# Shaping a minibinder against a family 2 glycosyl transferase

Let's begin with a phenylalanine. It sits at the end of a helix, next to an aspartate, on our target, a family 2 glycosyl transferase from Actinomycetes. Across it lies an 83-residue minibinder. Nothing here comes from a binding experiment: every structure and every effect is a prediction.

The target sequence: MTVRLVSVVGGDVSLLPYSLAHYAAMGIESFHIVRHVADQQDPALRQSVSAMADFGLEFDRIEIGPWHEDLNAKLIRGLMLQHPDDWWVIADLDEFHVYDRSLTDVIALCEEDGYDYVTGAFLDRVSEDGRLTAVEPVGRRSLWDQFPLAGLLTFPLLNGRPTKVTIARGSVELDYGQHRAWTGKAAPIGDLCAQVHHFKWTLSVRDRLEERAEAYSSGKWKLLHHSVVGESEAFLQYLRDHDGRIDVRDSRFAFHSCDANYSKYPDWPDAAERIFSVYRSRDDEARERRAARKRQ

The starting binder: MDPEFDYGFAEKLRRAGYSPRTVRLYAVLVQFLLNREPFPGYEDNIRRMARELRRRLRRDPRRDPERDRRLERVIDAVLEELD

This is the structural model for those sequences.
Amino acid sequence: MTVRLVSVVGGDVSLLPYSLAHYAAMGIESFHIVRHVADQQDPALRQSVSAMADFGLEFDRIEIGPWHEDLNAKLIRGLMLQHPDDWWVIADLDEFHVYDRSLTDVIALCEEDGYDYVTGAFLDRVSEDGRLTAVEPVGRRSLWDQFPLAGLLTFPLLNGRPTKVTIARGSVELDYGQHRAWTGKAAPIGDLCAQVHHFKWTLSVRDRLEERAEAYSSGKWKLLHHSVVGESEAFLQYLRDHDGRIDVRDSRFAFHSCDANYSKYPDWPDAAERIFSVYRSRDDEARERRAARKRQ
Amino acid sequence: MDPEFDYGFAEKLRRAGYSPRTVRLYAVLVQFLLNREPFPGYEDNIRRMARELRRRLRRDPRRDPERDRRLERVIDAVLEELD
Repeated sequence: MTVRLVSVVGGDVSLLPYSLAHYAAMGIESFHIVRHVADQQDPALRQSVSAMADFGLEFDRIEIGPWHEDLNAKLIRGLMLQHPDDWWVIADLDEFHVYDRSLTDVIALCEEDGYDYVTGAFLDRVSEDGRLTAVEPVGRRSLWDQFPLAGLLTFPLLNGRPTKVTIARGSVELDYGQHRAWTGKAAPIGDLCAQVHHFKWTLSVRDRLEERAEAYSSGKWKLLHHSVVGESEAFLQYLRDHDGRIDVRDSRFAFHSCDANYSKYPDWPDAAERIFSVYRSRDDEARERRAARKRQ
Repeated sequence: MDPEFDYGFAEKLRRAGYSPRTVRLYAVLVQFLLNREPFPGYEDNIRRMARELRRRLRRDPRRDPERDRRLERVIDAVLEELD
């Protein structure tokens, strides 16, 4: 039984050396990483190839073209189906999984209790004073020191869904964005719950949101959800209203000073359960509808 | 002595012809040391990686004696920290 990592890497590749070291230390030996770029002349492509080479790795594939959310889902599904009985860690570049136990013990629990996948929720990482700062090169400070505040930002700031499938059998079918699974049995949050430390709140997020808003507003990209442009503009307006930073004193965000130690964020399983309860009924109904359509 | 624990040294190892596995082991171990990267629950994995790097260096020390000594100091520092 092999535990594998799958990721589609685009955007800010400065996190790549941190991510590779984190998951290698977790015990991952098999990395299945696709690089996505809009343009093969992007200098970040060469930077990412060099970072992979420092870990003795090559990208499984370099995908060139415009990004869209079902592209990532198709690439991830294609890789996971190559080893459908193996366990897969599913992590975007800015997603750093932390458990209260070793990866070996996580997998053992799932096998003993008959779980097919593990879930968790974003624990968003922010700089000490809430500025959107660049990720420093490896060797100066850890990510935990660069972004020492952990909070719940994805929903209130971007109207984003903060749940994630973090580990799954390769045969488990995932929704776009890997926020939920369509098939398989989840480990209950009370038995096993990931923290997904989410290093999104960097200098590059503002640039990406400005680019997204412009592309959709100009008609360059076709909108699947009309709210995407409004959410980007609302967050950019939030930044203007808050001197370009996240207000680290806002109680909605429930900030705590944390390192990577699971216990440093208080009562995480309870917080995650509250997050998941928002989606449970809707997800159960969506799964039933999908299963009914596939039987046709 | 601190400059010897430089992450940028991984590229120098790669160019000097060290195996990809050796370069990966160095990259992980030096991040553990320099960043005080907290890998909670993974100390056994880090220890195994340090021991593997030592075995690789001692089995085939033909690379570059100065670089090999530098790698041994990283290994010693990691194992001492985990001790």

The binder's second helix sets Arg24, Ala27 and Val28 against that phenylalanine, Phe55. Its first helix meets target Asp54, while a loop and its third helix cover target His22, Ala25 and Met26. Each candidate is made from the best design so far, which we call the template.

## R21M/R24I

Against the target, R21M/R24I is predicted to make a far worse binder. In the template, both helix 2 arginines form salt bridges with target Glu29, and Arg24 also hydrogen-bonds to the backbone of target Phe55. Their hydrophobic replacements can do neither, and the binder adopts a different pose, with Met21 on target Leu20, Asp54 and Phe55, and Ile24 on target Tyr18, Ala21 and Val138. This pair alone cannot tell us which mutation matters more.

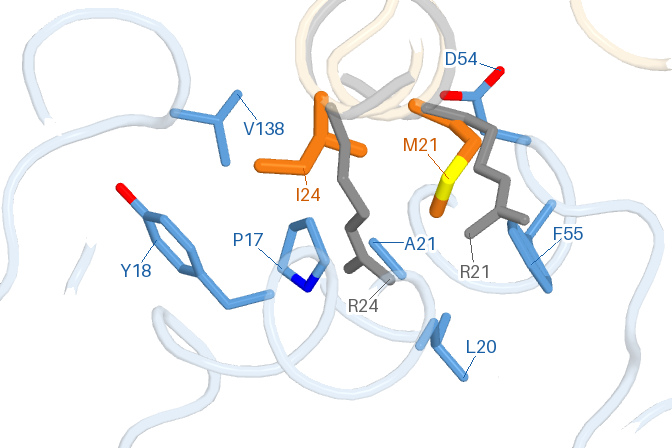
R21M/R24I, with the old binder laid onto the new pose, shows old side chains in gray, new ones in orange, and target residues including Tyr18, Ala21 and Phe55 in blue. Only one of the repeated predictions is pictured each time, with dashes for its possible hydrogen bonds; the discussion ignores those that don't recur across predictions.

## G8D/R21D

Compared with the template, G8D/R21D leaves predicted binding about the same. Binder loop position 8 has no lasting target contact before or after, and Asp21 gives up the salt bridge to target Glu29. That bridge seems dispensable, which points to Arg24 as the likelier source of the previous loss. We keep the starting template.

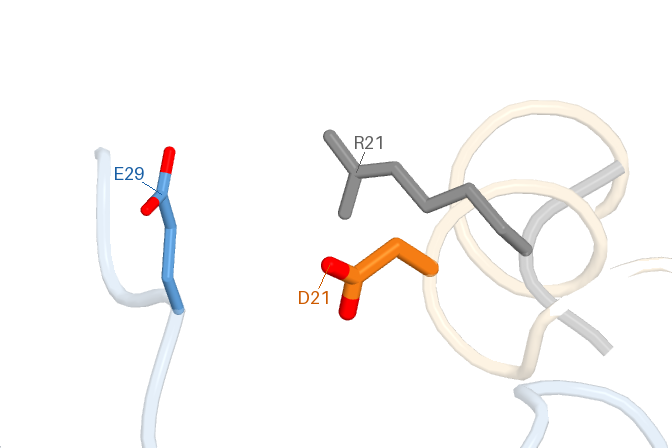
R21D is shown with target Glu29.

## R21E/F39A

For R21E/F39A, the computed comparison comes out worse. Glu21 loses the bridge to target Glu29, much as Asp21 does. In the binder's loop, Phe39 rests against target His22, whereas alanine only grazes target Ala260. Since position 21 has already tolerated an acid, we suspect the missing ring.

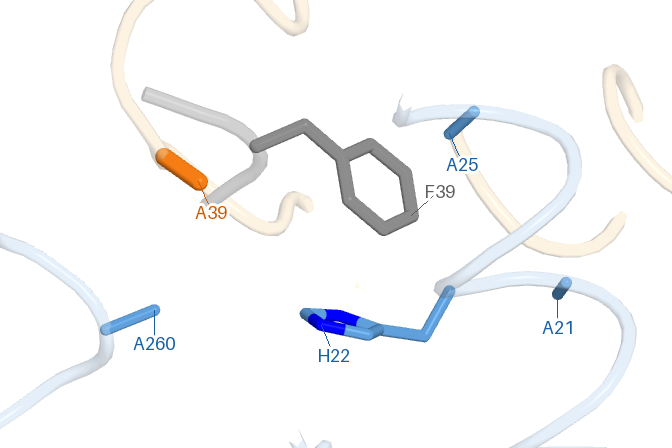
F39A is shown with target Ala21, His22, Ala25 and Ala260.

## P20L/F39A

In the P20L/F39A variant, binding is predicted to be weaker than in the template. Leu20, on helix 2, lies against target Gly56 just as proline does, while Ala39 again gives up target His22. Two weaker candidates now share F39A, which strengthens the case for the ring, although neither isolates it.

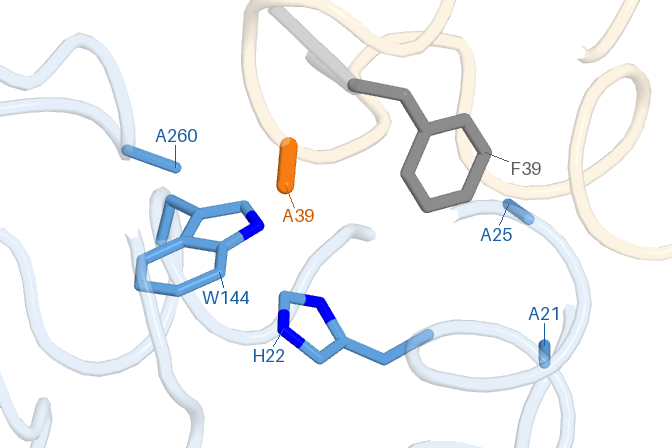
F39A appears with target Ala21, His22, Ala25, Trp144 and Ala260.

## R21Y

Make the mutation R21Y, and the modelled hold is about as tight as before. Tyrosine merely brushes target Glu29, where arginine forms a salt bridge. With position 21 changed alone, we have more direct evidence that this charge pair adds little, as is common for salt bridges exposed to water. The template stays.

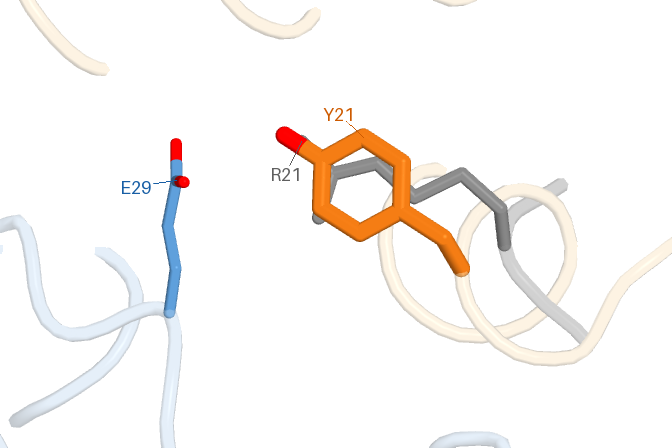
R21Y is shown with target Glu29.

## P38A

P38A makes for a better predicted binder. Proline in this binder loop leans on target Ala260; alanine sits lightly beside target Ser142, Trp144 and Ala260. The gains come next door, where binder Phe39 picks up target Ala21 and binder Pro40 picks up target Asn261. Perhaps a small, less constrained residue lets its neighbours settle. We carry P38A forward as the new template.

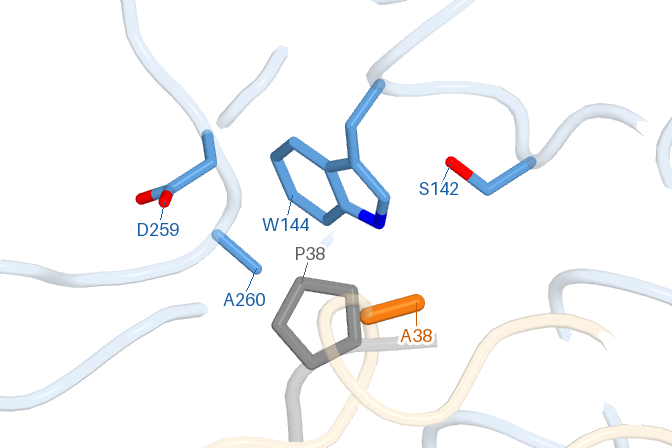
P38A is shown with target Ser142, Trp144, Asp259 and Ala260.

## F39L

Against the new template, F39L is predicted to leave a poorer binder. Phe39 covers target Ala21 and Ala25, but leucine moves to target Ala260, and binder Pro40 trades target Ala260 and Asn261 for Arg101. Hydrophobicity alone seems insufficient: a broad, flat ring may be what spans those small alanines.

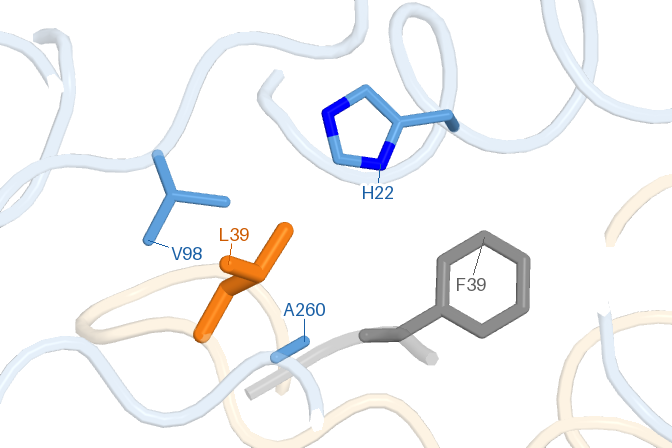
F39L, with the old binder laid onto the new pose, is shown with target His22, Val98 and Ala260.

## Y42I/M49K

For Y42I/M49K, the prediction is far worse than for the template. Binder loop residue Tyr42 contacts target His22, Ala25 and Met26, whereas isoleucine hardly reaches Ala25. On helix 3, Met49 touches target Ala24, but lysine finds no stable partner. The pose shifts, plausibly because two supports on one target helix weaken together; we cannot separate their effects.

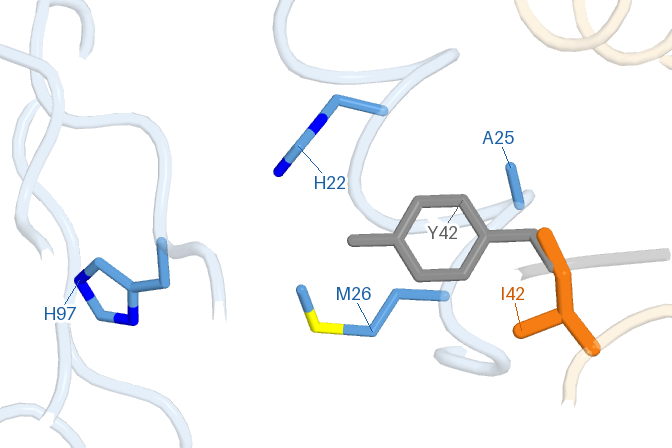
Y42I is shown with target His22, Ala25, Met26 and His97.

## A38Y

With A38Y, the computed association is weaker than in the template. For all its size, tyrosine only skims target Ala260 and Asn261. Binder Phe39 moves from target Ala21 toward His22 and Met26, and binder Pro40 loses target Ala260 and Asn261. The bulky residue appears to undo the loop arrangement that alanine allows.

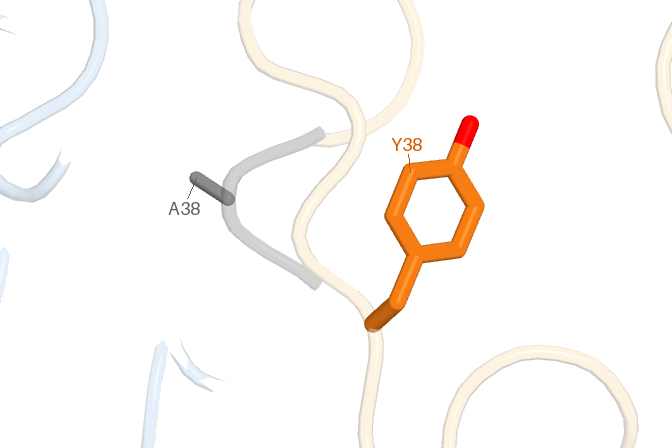
A38Y is shown with the old binder laid onto the new pose and no target residue near enough to draw.

## Y7F/L34T

Introduce Y7F/L34T, and the expected hold is essentially unchanged. In the binder's opening loop, Phe7 keeps tyrosine's contact with target Val138 but loses Pro17. On helix 2, Thr34 rests on target Gly139, which leucine only brushes in this template. These differences may be minor or may cancel, and neither mutation is kept.

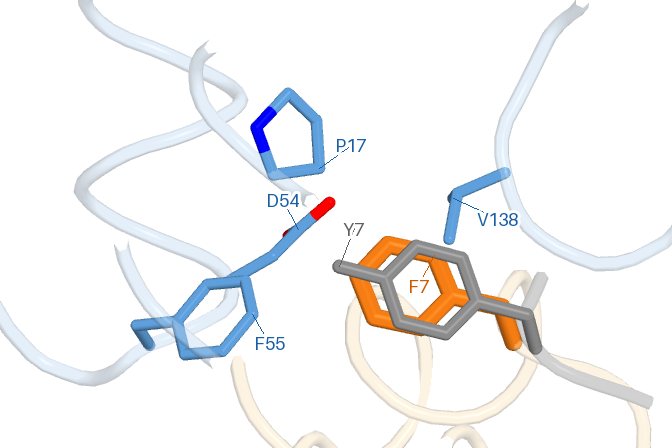
Y7F is shown with target Pro17, Asp54, Phe55 and Val138.

## E37G

E37G makes for a binder predicted to be about as good as the template. Binder loop residue Glu37 lies near another negative charge, target Asp145; glycine removes that pairing and lightly touches target Trp144. Elsewhere, binder Arg14 loses its salt bridge to target Asp54. The repulsion may be mild, or its relief offset. Glu37 stays.

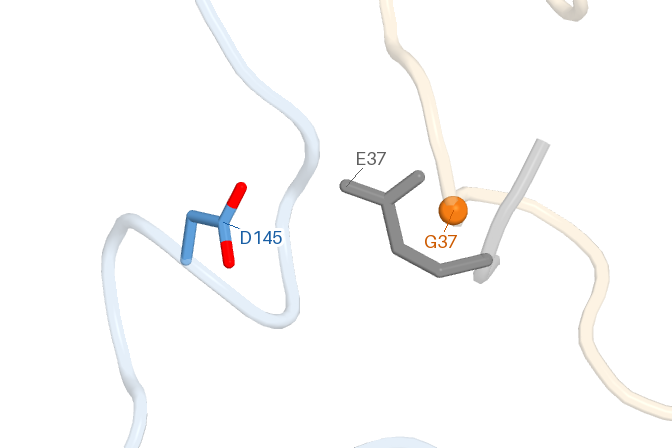
E37G is shown with target Asp145.

## N45I

Against the template, N45I is predicted to leave a much poorer binder. Asn45, on helix 3, hydrogen-bonds to the backbone of target Ala25 and Met26, at the end of a helix, where carbonyls typically lack partners. Isoleucine's side chain cannot donate such bonds and only grazes target Thr104. Binder Gln31 also loses its hydrogen bond to target Pro17, suggesting that Asn45 helps align the wider interface.

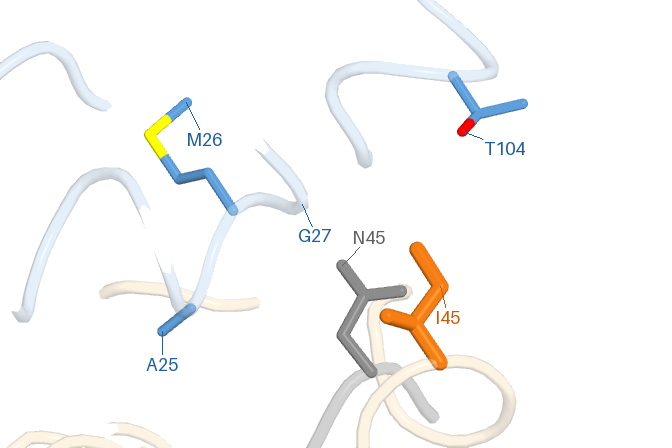
N45I is shown with target Ala25, Met26, Gly27 and Thr104.

## A27V

For A27V, the computed result is far worse. This helix 2 position still touches target Phe55, but binder Val28 loses that ring, and binder Arg24 loses both target Phe31 and its hydrogen bond to the target's Glu29 backbone. Two extra methyl groups probably wedge the helix away from a very close fit.

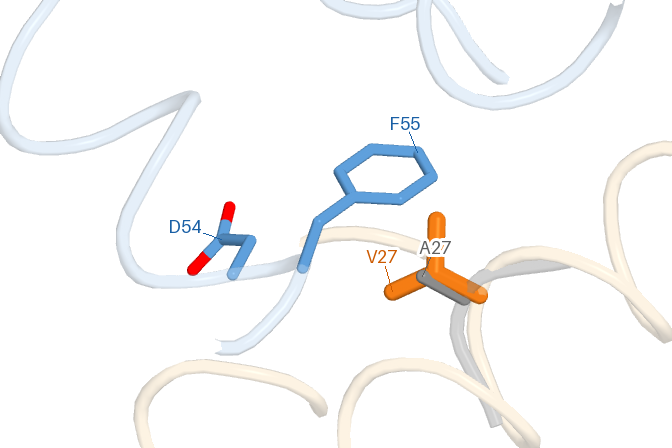
A27V is shown with target Asp54 and Phe55.

## R14Q/A27E

In the R14Q/A27E variant, predicted binding is far weaker. In the template, Arg14 on helix 1 touches target Ala53 and pairs with Asp54, while Ala27 meets target Phe55. The variant cannot be placed reliably, so we have no new contacts to interpret. A larger, charged residue at binder position 27 is a plausible cause, though R14Q may contribute.

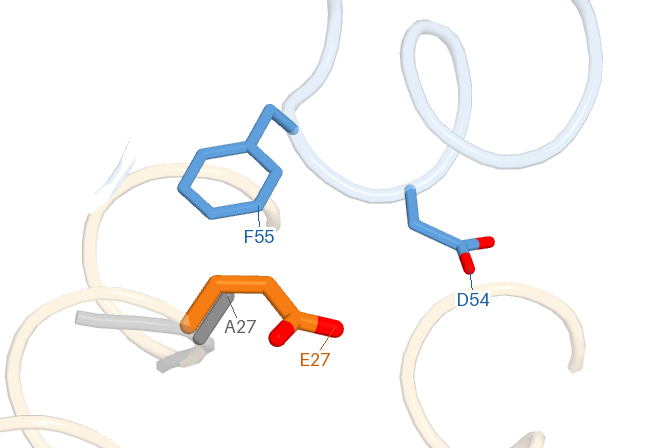
A27E is shown with target Asp54 and Phe55.

## E11P/Y42Q

Make the mutations E11P/Y42Q, and the modelled hold tightens. Glu11 on helix 1 just reaches target Asp54, and proline makes no lasting contact. Yet the backbones of binder Gly8 and Phe9 now hydrogen-bond to Asp54, while binder Arg14 lets go of it. Proline suits a helix's first turn and may help present free backbone amides to the aspartate.

Meanwhile, binder Gln42 keeps target Ala25 and Met26 but loses His22. We cannot credit either mutation alone, and both enter the template.

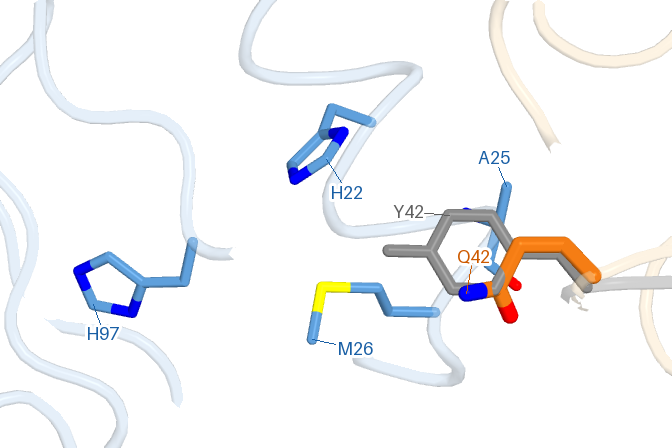
Y42Q is shown with target His22, Ala25, Met26 and His97.

## A38V

A38V makes for a far worse predicted binder. Alanine's light contacts with target Ser142, Trp144 and Ala260 disappear. Far from this loop, binder Gly8 and Phe9 lose their hydrogen bonds to target Asp54, and binder Arg14 returns to it. Valine branches close to the backbone, which may reshape the loop and disturb the whole binder's seating. We keep alanine.

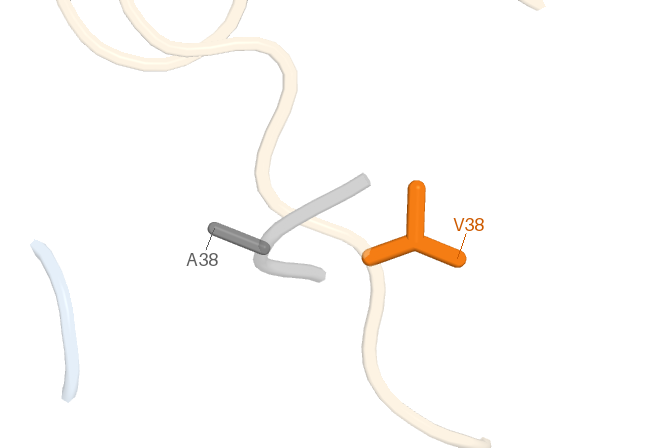
A38V is shown with the old binder laid onto the new pose and no target residue within drawing range.

## What this target wants

The best design carries E11P/P38A/Y42Q and is predicted to bind far better than the start, with a confidently modelled interface.

Its sequence: MDPEFDYGFAPKLRRAGYSPRTVRLYAVLVQFLLNREAFPGQEDNIRRMARELRRRLRRDPRRDPERDRRLERVIDAVLEELD

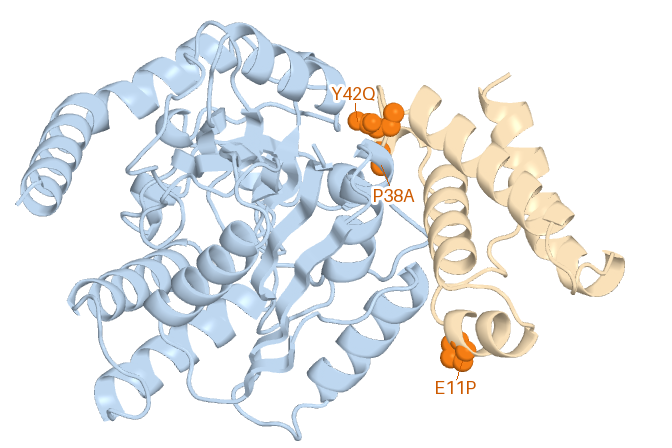
The whole final complex shows the target in pale blue, the binder in pale orange, and the E11P/P38A/Y42Q side chains as orange spheres.

Around target Phe55, the predictions favor a closely seated helix: small Ala27, hydrophobic Val28, and Arg24 reaching the target backbone at Glu29 and Phe55. They also favor polar amides against the target backbone, with Asn45 bonding to Ala25 and Met26, and Gln31, never mutated here, to Pro17. In the best design, target Asp54 takes backbone hydrogen bonds from binder Gly8, Phe9 and Ala10, with Tyr7 packed alongside.

In the binder's loop, the preference is for alanine at 38 and phenylalanine at 39, while Gln42 is supported only together with Pro11. Binder position 21 is permissive. The predictions argue against enlarging Ala27 or Ala38, removing the Phe39 ring, or replacing the hydrogen bonds of Asn45, and probably Arg24, with hydrophobic bulk.